The target is a DUF4288 domain-containing protein.

Target sequence: MAYYLVKAKAVPDKLDELKERLDEGEIYPMRPFGTALDYSLKNARQGEDGWIVWEEEDYCRPPLAMERAAVLDNYFTDLSVERVEEGEGWQQIKALPPLWKTQ

Starting minibinder: MSPREREIERLVREVEKLYNKLAKKYPDDFRIVVRFFEENEVTAYNFAQILKPLAKEMMKDYDDADIKRMYALLKQIKALI

The predicted pose of the binder on its target:
């Protein structure tokens, strides 16, 4: 099992739609990656210059191919990955503000 | 073709039979994987890397011998590649 630090830019004006899909539980049941992707996107962090970052569990080769085709490419561009150990990505970005506002 | 490659090919054919059966039985669970294989080259590596975790997740929700058998075959493929 491999883990990746993911970095991507949001497609303009699409984040509200993604938030709605997360809130309505549309991603969570997407097998085989849905539980991992749901967690990762809900906990994603806002980086500088419009970059959004999170840690993602690997489910395919090339990394994230299914997640991109099913979800990510609708909402993000310029997606890149760096292999990390489990939890190492989250530690690297823990100081960044959350992407989503806490209620 | 080496004996290892012949064994991988045999296992992949067995998995394909189960995949086709299970994808018809559980269309919602297989929707994303089916679309992926329609759009990408089907290889022993992609079968093992993609279908193994799918089967593992489905075993949490279903008591189905075909799912268990597919998972077991995919473990064998993963060990050979």
């Amino acid at each position: 099992m491999a883990y990746y630090l993911v970095k991507a830019k949001a497609v303009p004006d699409k984040l509200d739609e993604l938030k709605e899909r997360l809130d309505e539980g549309e991603i969570y049941p997407m097998r085989p990656f849905g539980t991992a992707l749901d967690y990762s996107l809900k906990n994603a962090r806002q980086g500088e210059d419009g970059w959004i970052v999170w840690e993602e569990e690997d489910y395919c080769r090339p990394p994230l191919a299914m997640e991109r085709a099913a979800v990510l490419d609708n909402y993000f561009t310029d997606l890149s990955v760096e292999r990390v150990e489990e939890g190492e990505g989250w530690q690297q970005i823990k100081a960044l503000p959350p992407l989503w506002k806490t209620q | 073709m080496s004996p290892r490659e012949r064994e991988i090919e045999r296992l992949v054919r067995e998995v394909e039979k189960l995949y086709n059966k299970l994808a018809k039985k559980y269309p919602d669970d297989f929707r994303i994987v089916v679309r992926f294989f329609e759009e990408n080259e089907v290889t022993a590596y992609n079968f093992a890397q993609i279908l193994k975790p799918l089967a593992k997740e489905m075993m949490k929700d279903y008591d189905d011998a075909d799912i268990k058998r597919m998972y077991a075959l995919l473990k064998q493929i993963k060990a050979l590649i």

All structures and outcomes here are computed, so each verdict reflects a predicted interface score and not a measured affinity.

## Round 1: Gln49Gly

Gln49Gly, in the binder's third helix, has a positive predicted effect and becomes the current lead. The starting design cannot be placed reliably on the target, whereas this variant can, with Gly49 just grazing target Tyr59. Removing the side chain may help the helix settle against that loop.

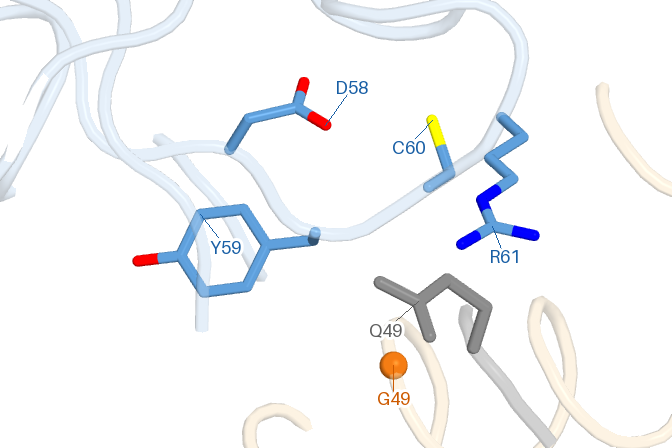
Gln49Gly beside target Asp58 to Arg61, with the old side chain in gray, the new in orange and target residues in blue. Here and below, any dashes link polar atoms that lie close in one sampled model; the text follows the consensus of the predictions, so the two can differ.

## Round 2: Gly49Phe

Gly49Phe leaves the score about level, so glycine stays. The ring lies against target Asp58, Tyr59 and Cys60, and nearby binder residues gain contacts with target Arg61. Others lose packing on target Cys60 and Met66, which may cancel the gains.

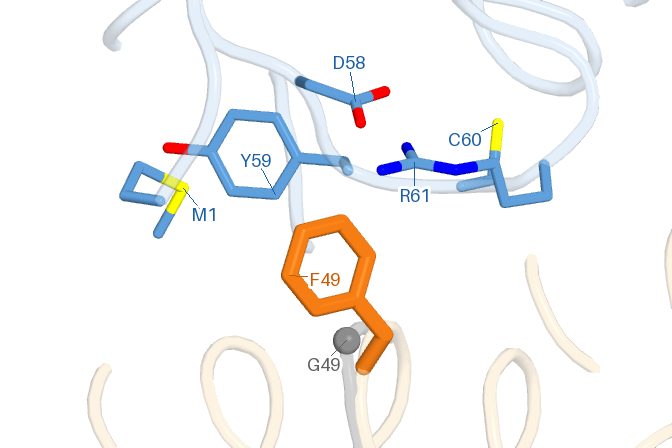
Gly49Phe with target Met1 and Asp58 to Arg61.

## Round 3: Glu57Pro

In the binder's third helix, Glu57Pro is neutral by the score and is not kept. Proline trades a salt bridge to target Arg31 for simple packing against it, suggesting that this charge pair is dispensable.

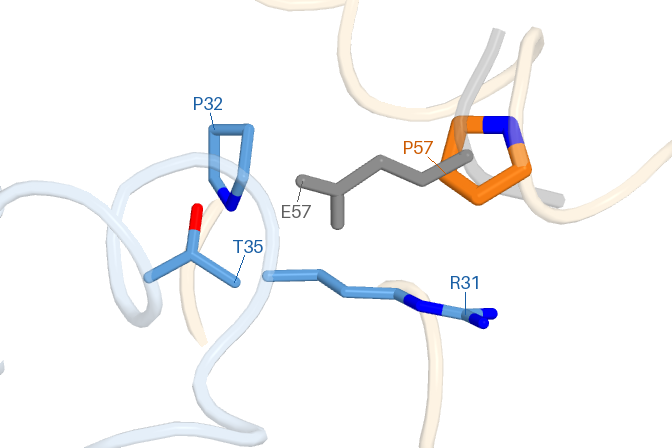
Glu57Pro near target Arg31, Pro32 and Thr35.

## Round 4: Ile50Trp

Ile50Trp, on the same helix, is far inferior to the current lead by the score. Isoleucine nestles against target Cys60 and Met66, while the tryptophan variant has no dependable predicted placement. The bulky indole probably does not fit.

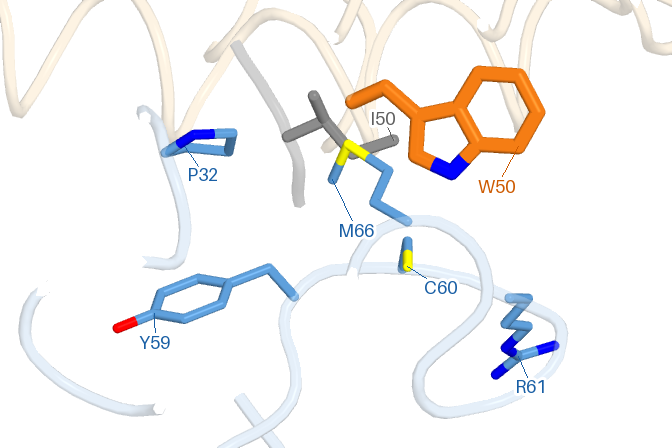
Ile50Trp among target Pro32, Tyr59, Cys60, Arg61 and Met66.

## Round 5: Ile32Leu

In the second helix, Ile32Leu is superior by the score and joins Gly49 in the current lead. Leucine keeps isoleucine's contacts with target Met30 and Phe33 but gives up Met66. Binder Asp29 gains packing on target Arg31, while binder Phe36 leaves target Cys60. Leucine's shape, or its greater preference for helices, may account for the benefit.

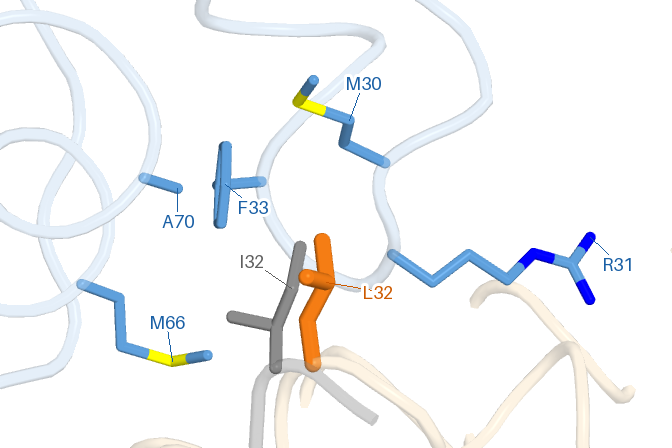
Ile32Leu with target Met30, Arg31, Phe33 and Met66.

## Round 6: Gly49Tyr

Back in the third helix, the predicted effect of Gly49Tyr is negative. Tyrosine only brushes target Asp58 and Tyr59. Binder Phe36 regains target Cys60, but binder Asn46 loses it, and target Arg31 loses its packing with binder Asp29 and its salt bridge to binder Glu57. Since phenylalanine is tolerated in an earlier lead, size alone is an unlikely explanation.

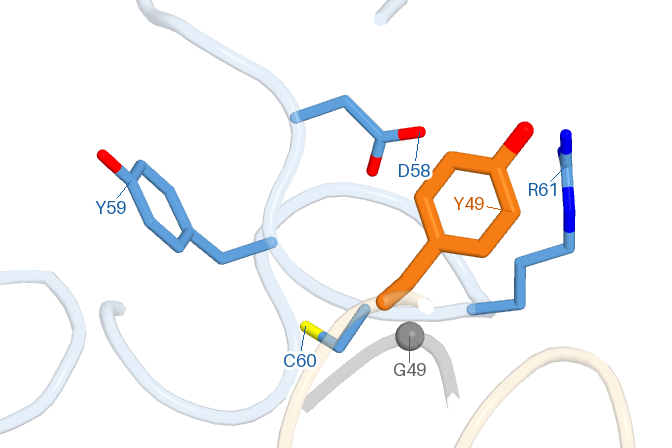
Gly49Tyr alongside target Asp58 to Arg61.

## Round 7: Val33Leu

Val33Leu, in the second helix, has a strongly negative predicted effect. Valine rests on target Pro32, and with leucine the complex can no longer be modelled with confidence. This spot may have no room for a longer side chain.

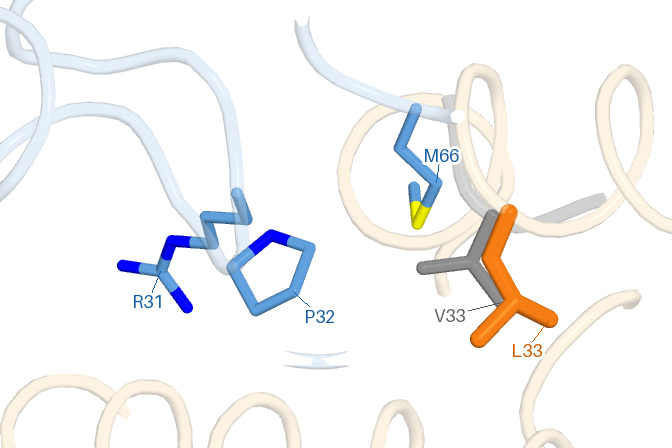
Val33Leu near target Arg31, Pro32 and Met66.

## Round 8: Pro53Lys

With Pro53Lys in the third helix, the design is far superior by the score and becomes the current lead. Lysine retains proline's contacts with target Pro32 and Tyr59, reaches target Phe33 and forms a salt bridge with Glu57 on a target strand. Binder Ile50 also picks up target Tyr59, although the binder's own Glu57 loses its salt bridge to target Arg31.

Lysine plausibly suits this site because its hydrocarbon stem can lie along the rings while its charged tip meets the acid. Removing a proline may also steady the helix.

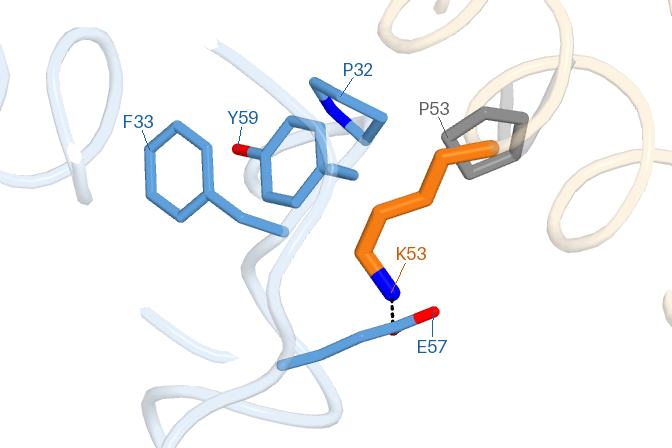
Pro53Lys with target Pro32, Phe33, Glu57 and Tyr59.

## Round 9: Tyr45His

Tyr45His, early in the third helix, makes no appreciable difference to the score, and tyrosine stays. Histidine preserves the packing on target Cys60 and Arg61 and adds a hydrogen bond to the arginine. Such a bond may gain little if it merely replaces one to water.

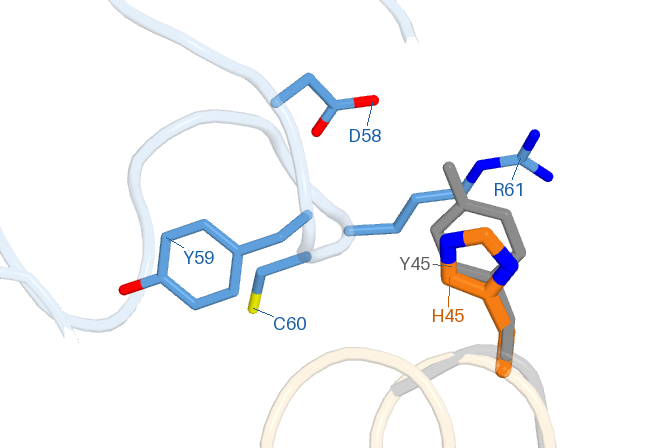
Tyr45His beside target Asp58 to Arg61.

## Round 10: Leu32Thr

Leu32Thr makes the design inferior by the score. Where leucine sits firmly against target Met30 and Phe33, threonine only skims target Arg31, Phe33 and Met66. It is probably too short and polar for this greasy patch facing the binder's second helix.

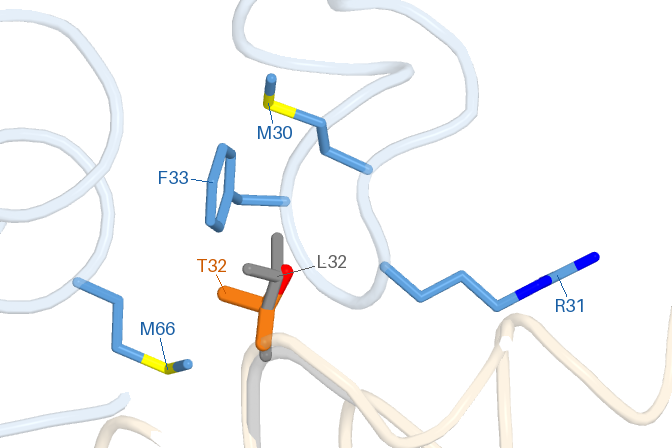
Leu32Thr among target Met30, Arg31, Phe33 and Met66.

## Round 11: Asp29Gln

The predicted effect of Asp29Gln, in the second helix, is neutral, so aspartate remains. A hydrogen bond replaces the salt bridge and packing with target Arg31, which also loses contacts with binder Glu57 and Met58. The network around this arginine appears forgiving.

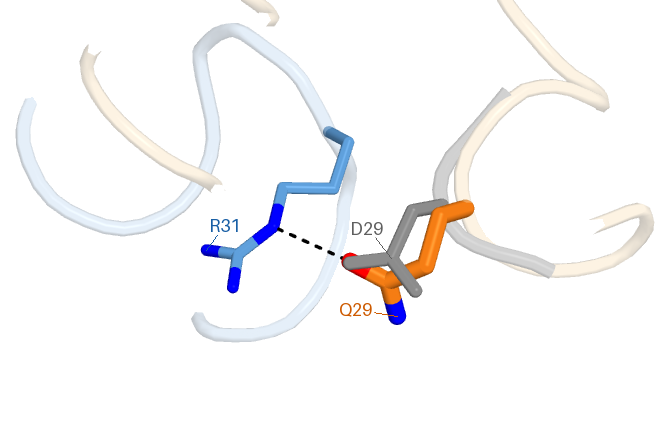
Asp29Gln next to target Arg31.

## Round 12: Tyr45Trp

Tyr45Trp roughly ties with the current lead and is set aside. The larger ring keeps tyrosine's contact with target Arg61 but not Cys60, suggesting that position 45 need not touch the cysteine.

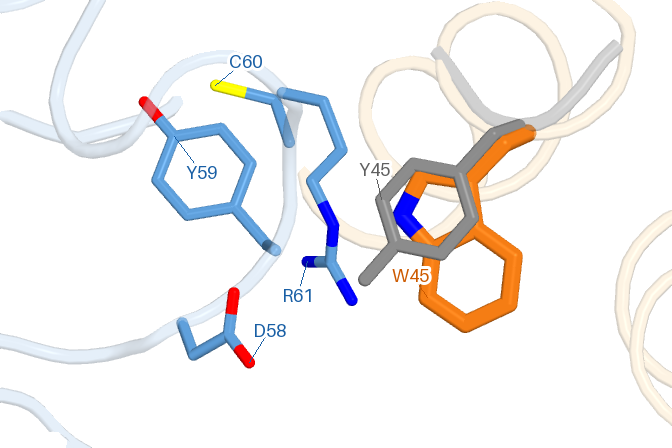
Tyr45Trp with target Asp58 to Arg61.

## Round 13: Lys56Tyr

Lys56Tyr, in the third helix, leaves the score essentially unchanged and is not adopted. Neither side chain makes a lasting contact with the target, which fits the flat result.

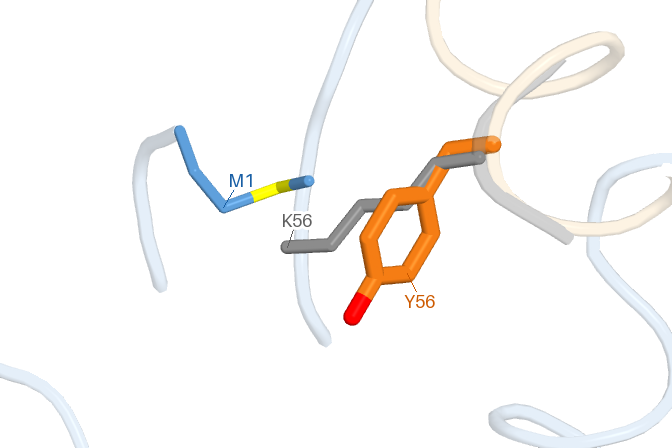
Lys56Tyr with target Met1.

## Round 14: Arg31Lys

The substitution Arg31Lys in the binder's second helix is neutral by the score, and the current lead stands. The positive charge is conserved, and neither residue consistently engages the target.

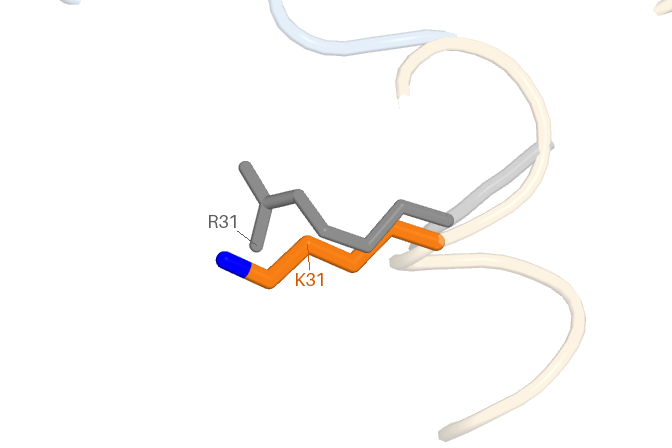
Binder Arg31Lys, with no target residue near enough to draw.

## Round 15: Leu54Gln

With Leu54Gln in the third helix, the score holds about steady, so leucine is retained. Leucine touches target Arg31 and Pro32, while glutamine keeps only Pro32. The packing on the arginine seems to contribute little.

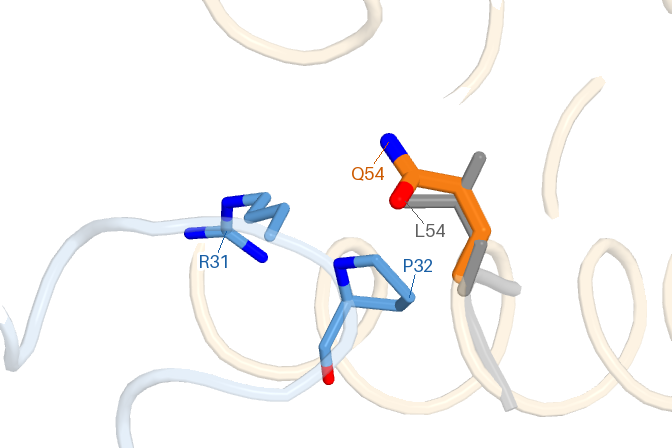
Leu54Gln beside target Arg31 and Pro32.

## Round 16: Met58Tyr

Further along that helix, Met58Tyr has a negative predicted effect. Methionine touches only target Arg31. Tyrosine adds packing on target Pro32 and Thr35, plus hydrogen bonds to the Thr35 side chain and the target backbone at Gly34 and Thr35. Binder Tyr62 also gains a hydrogen bond to target Arg31.

The cost appears among the neighbours. Binder Asp61 loses its salt bridge to target Arg31, and binder Glu57 loses hydrogen bonds to target Arg31 and Thr35 while approaching the target's like-charged Glu57. These disruptions may outweigh everything the ring adds.

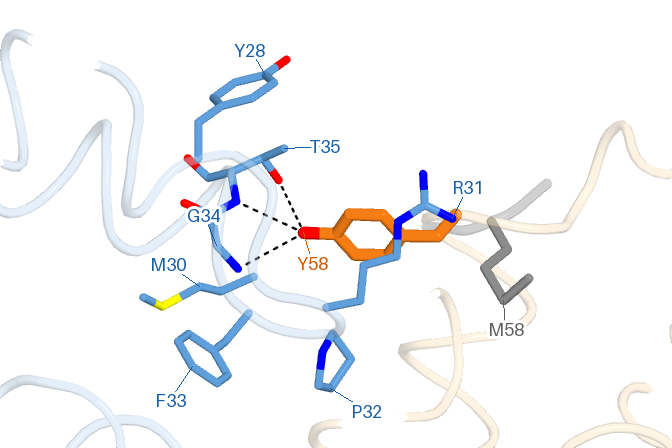
Met58Tyr with target Tyr28 and Met30 to Thr35.

## Round 17: Tyr45Arg

Tyr45Arg scores on a par with the current lead and is not carried forward. Arginine gives up target Cys60 but still lies against target Arg61. The neighbouring positive charges bring no evident penalty, and the contacts do not show why.

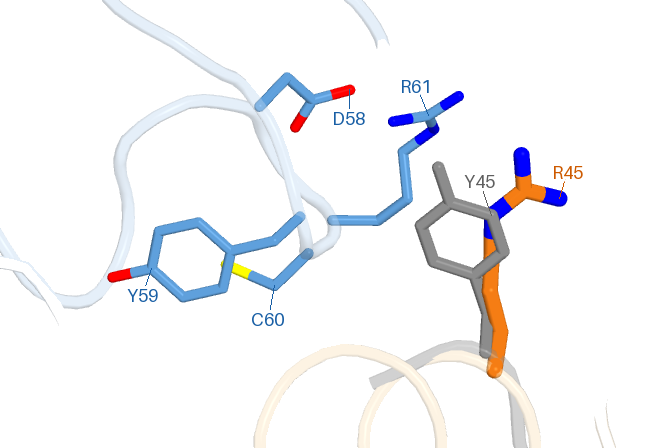
Tyr45Arg alongside target Asp58 to Arg61.

## The final design

The best design overall comes from round 8. It carries Ile32Leu, Gln49Gly and Pro53Lys, is far superior to the start by the score, and has a confidently predicted interface.

Final sequence: MSPREREIERLVREVEKLYNKLAKKYPDDFRLVVRFFEENEVTAYNFAGILKKLAKEMMKDYDDADIKRMYALLKQIKALI

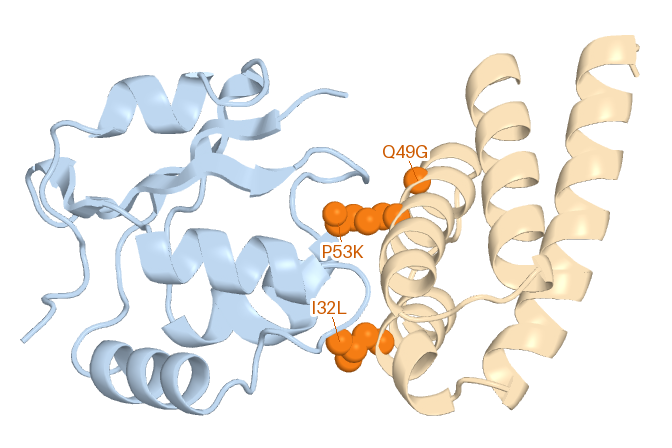
The whole final complex, with the target in pale blue, the binder in pale orange and the side chains that differ from the start as orange spheres.

## What this target wants

The predictions favor a binder whose second and third helices cover two target stretches, Met30 to Thr35 and Glu57 to Met66. At the centre, they favor lysine at binder position 53, where it can both pack against rings and pair with target Glu57. Around it they prefer closely fitted aliphatic side chains: Leu32 on target Met30 and Phe33, Val33 on target Pro32, and Ile50 on target Tyr59, Cys60 and Met66. At binder position 49, glycine is preferred to glutamine or tyrosine, though phenylalanine matches it.

Binder Phe36 and Asn46 add contacts with target Ala65 and Met66, and Cys60 and Arg61, respectively, but their preferences are untested. Position 45 accepts several side chains that lie against target Arg61. Binder Asp29, Leu54, Glu57, Met58 and Asp61 surround target Arg31, and the first three each tolerate the one substitution tried.

The changes to avoid, by these predictions, are extra bulk at binder positions 33 and 50, a small polar residue at 32, proline at 53, and tyrosine at 58, whose new hydrogen bonds come with the loss of its neighbours' contacts.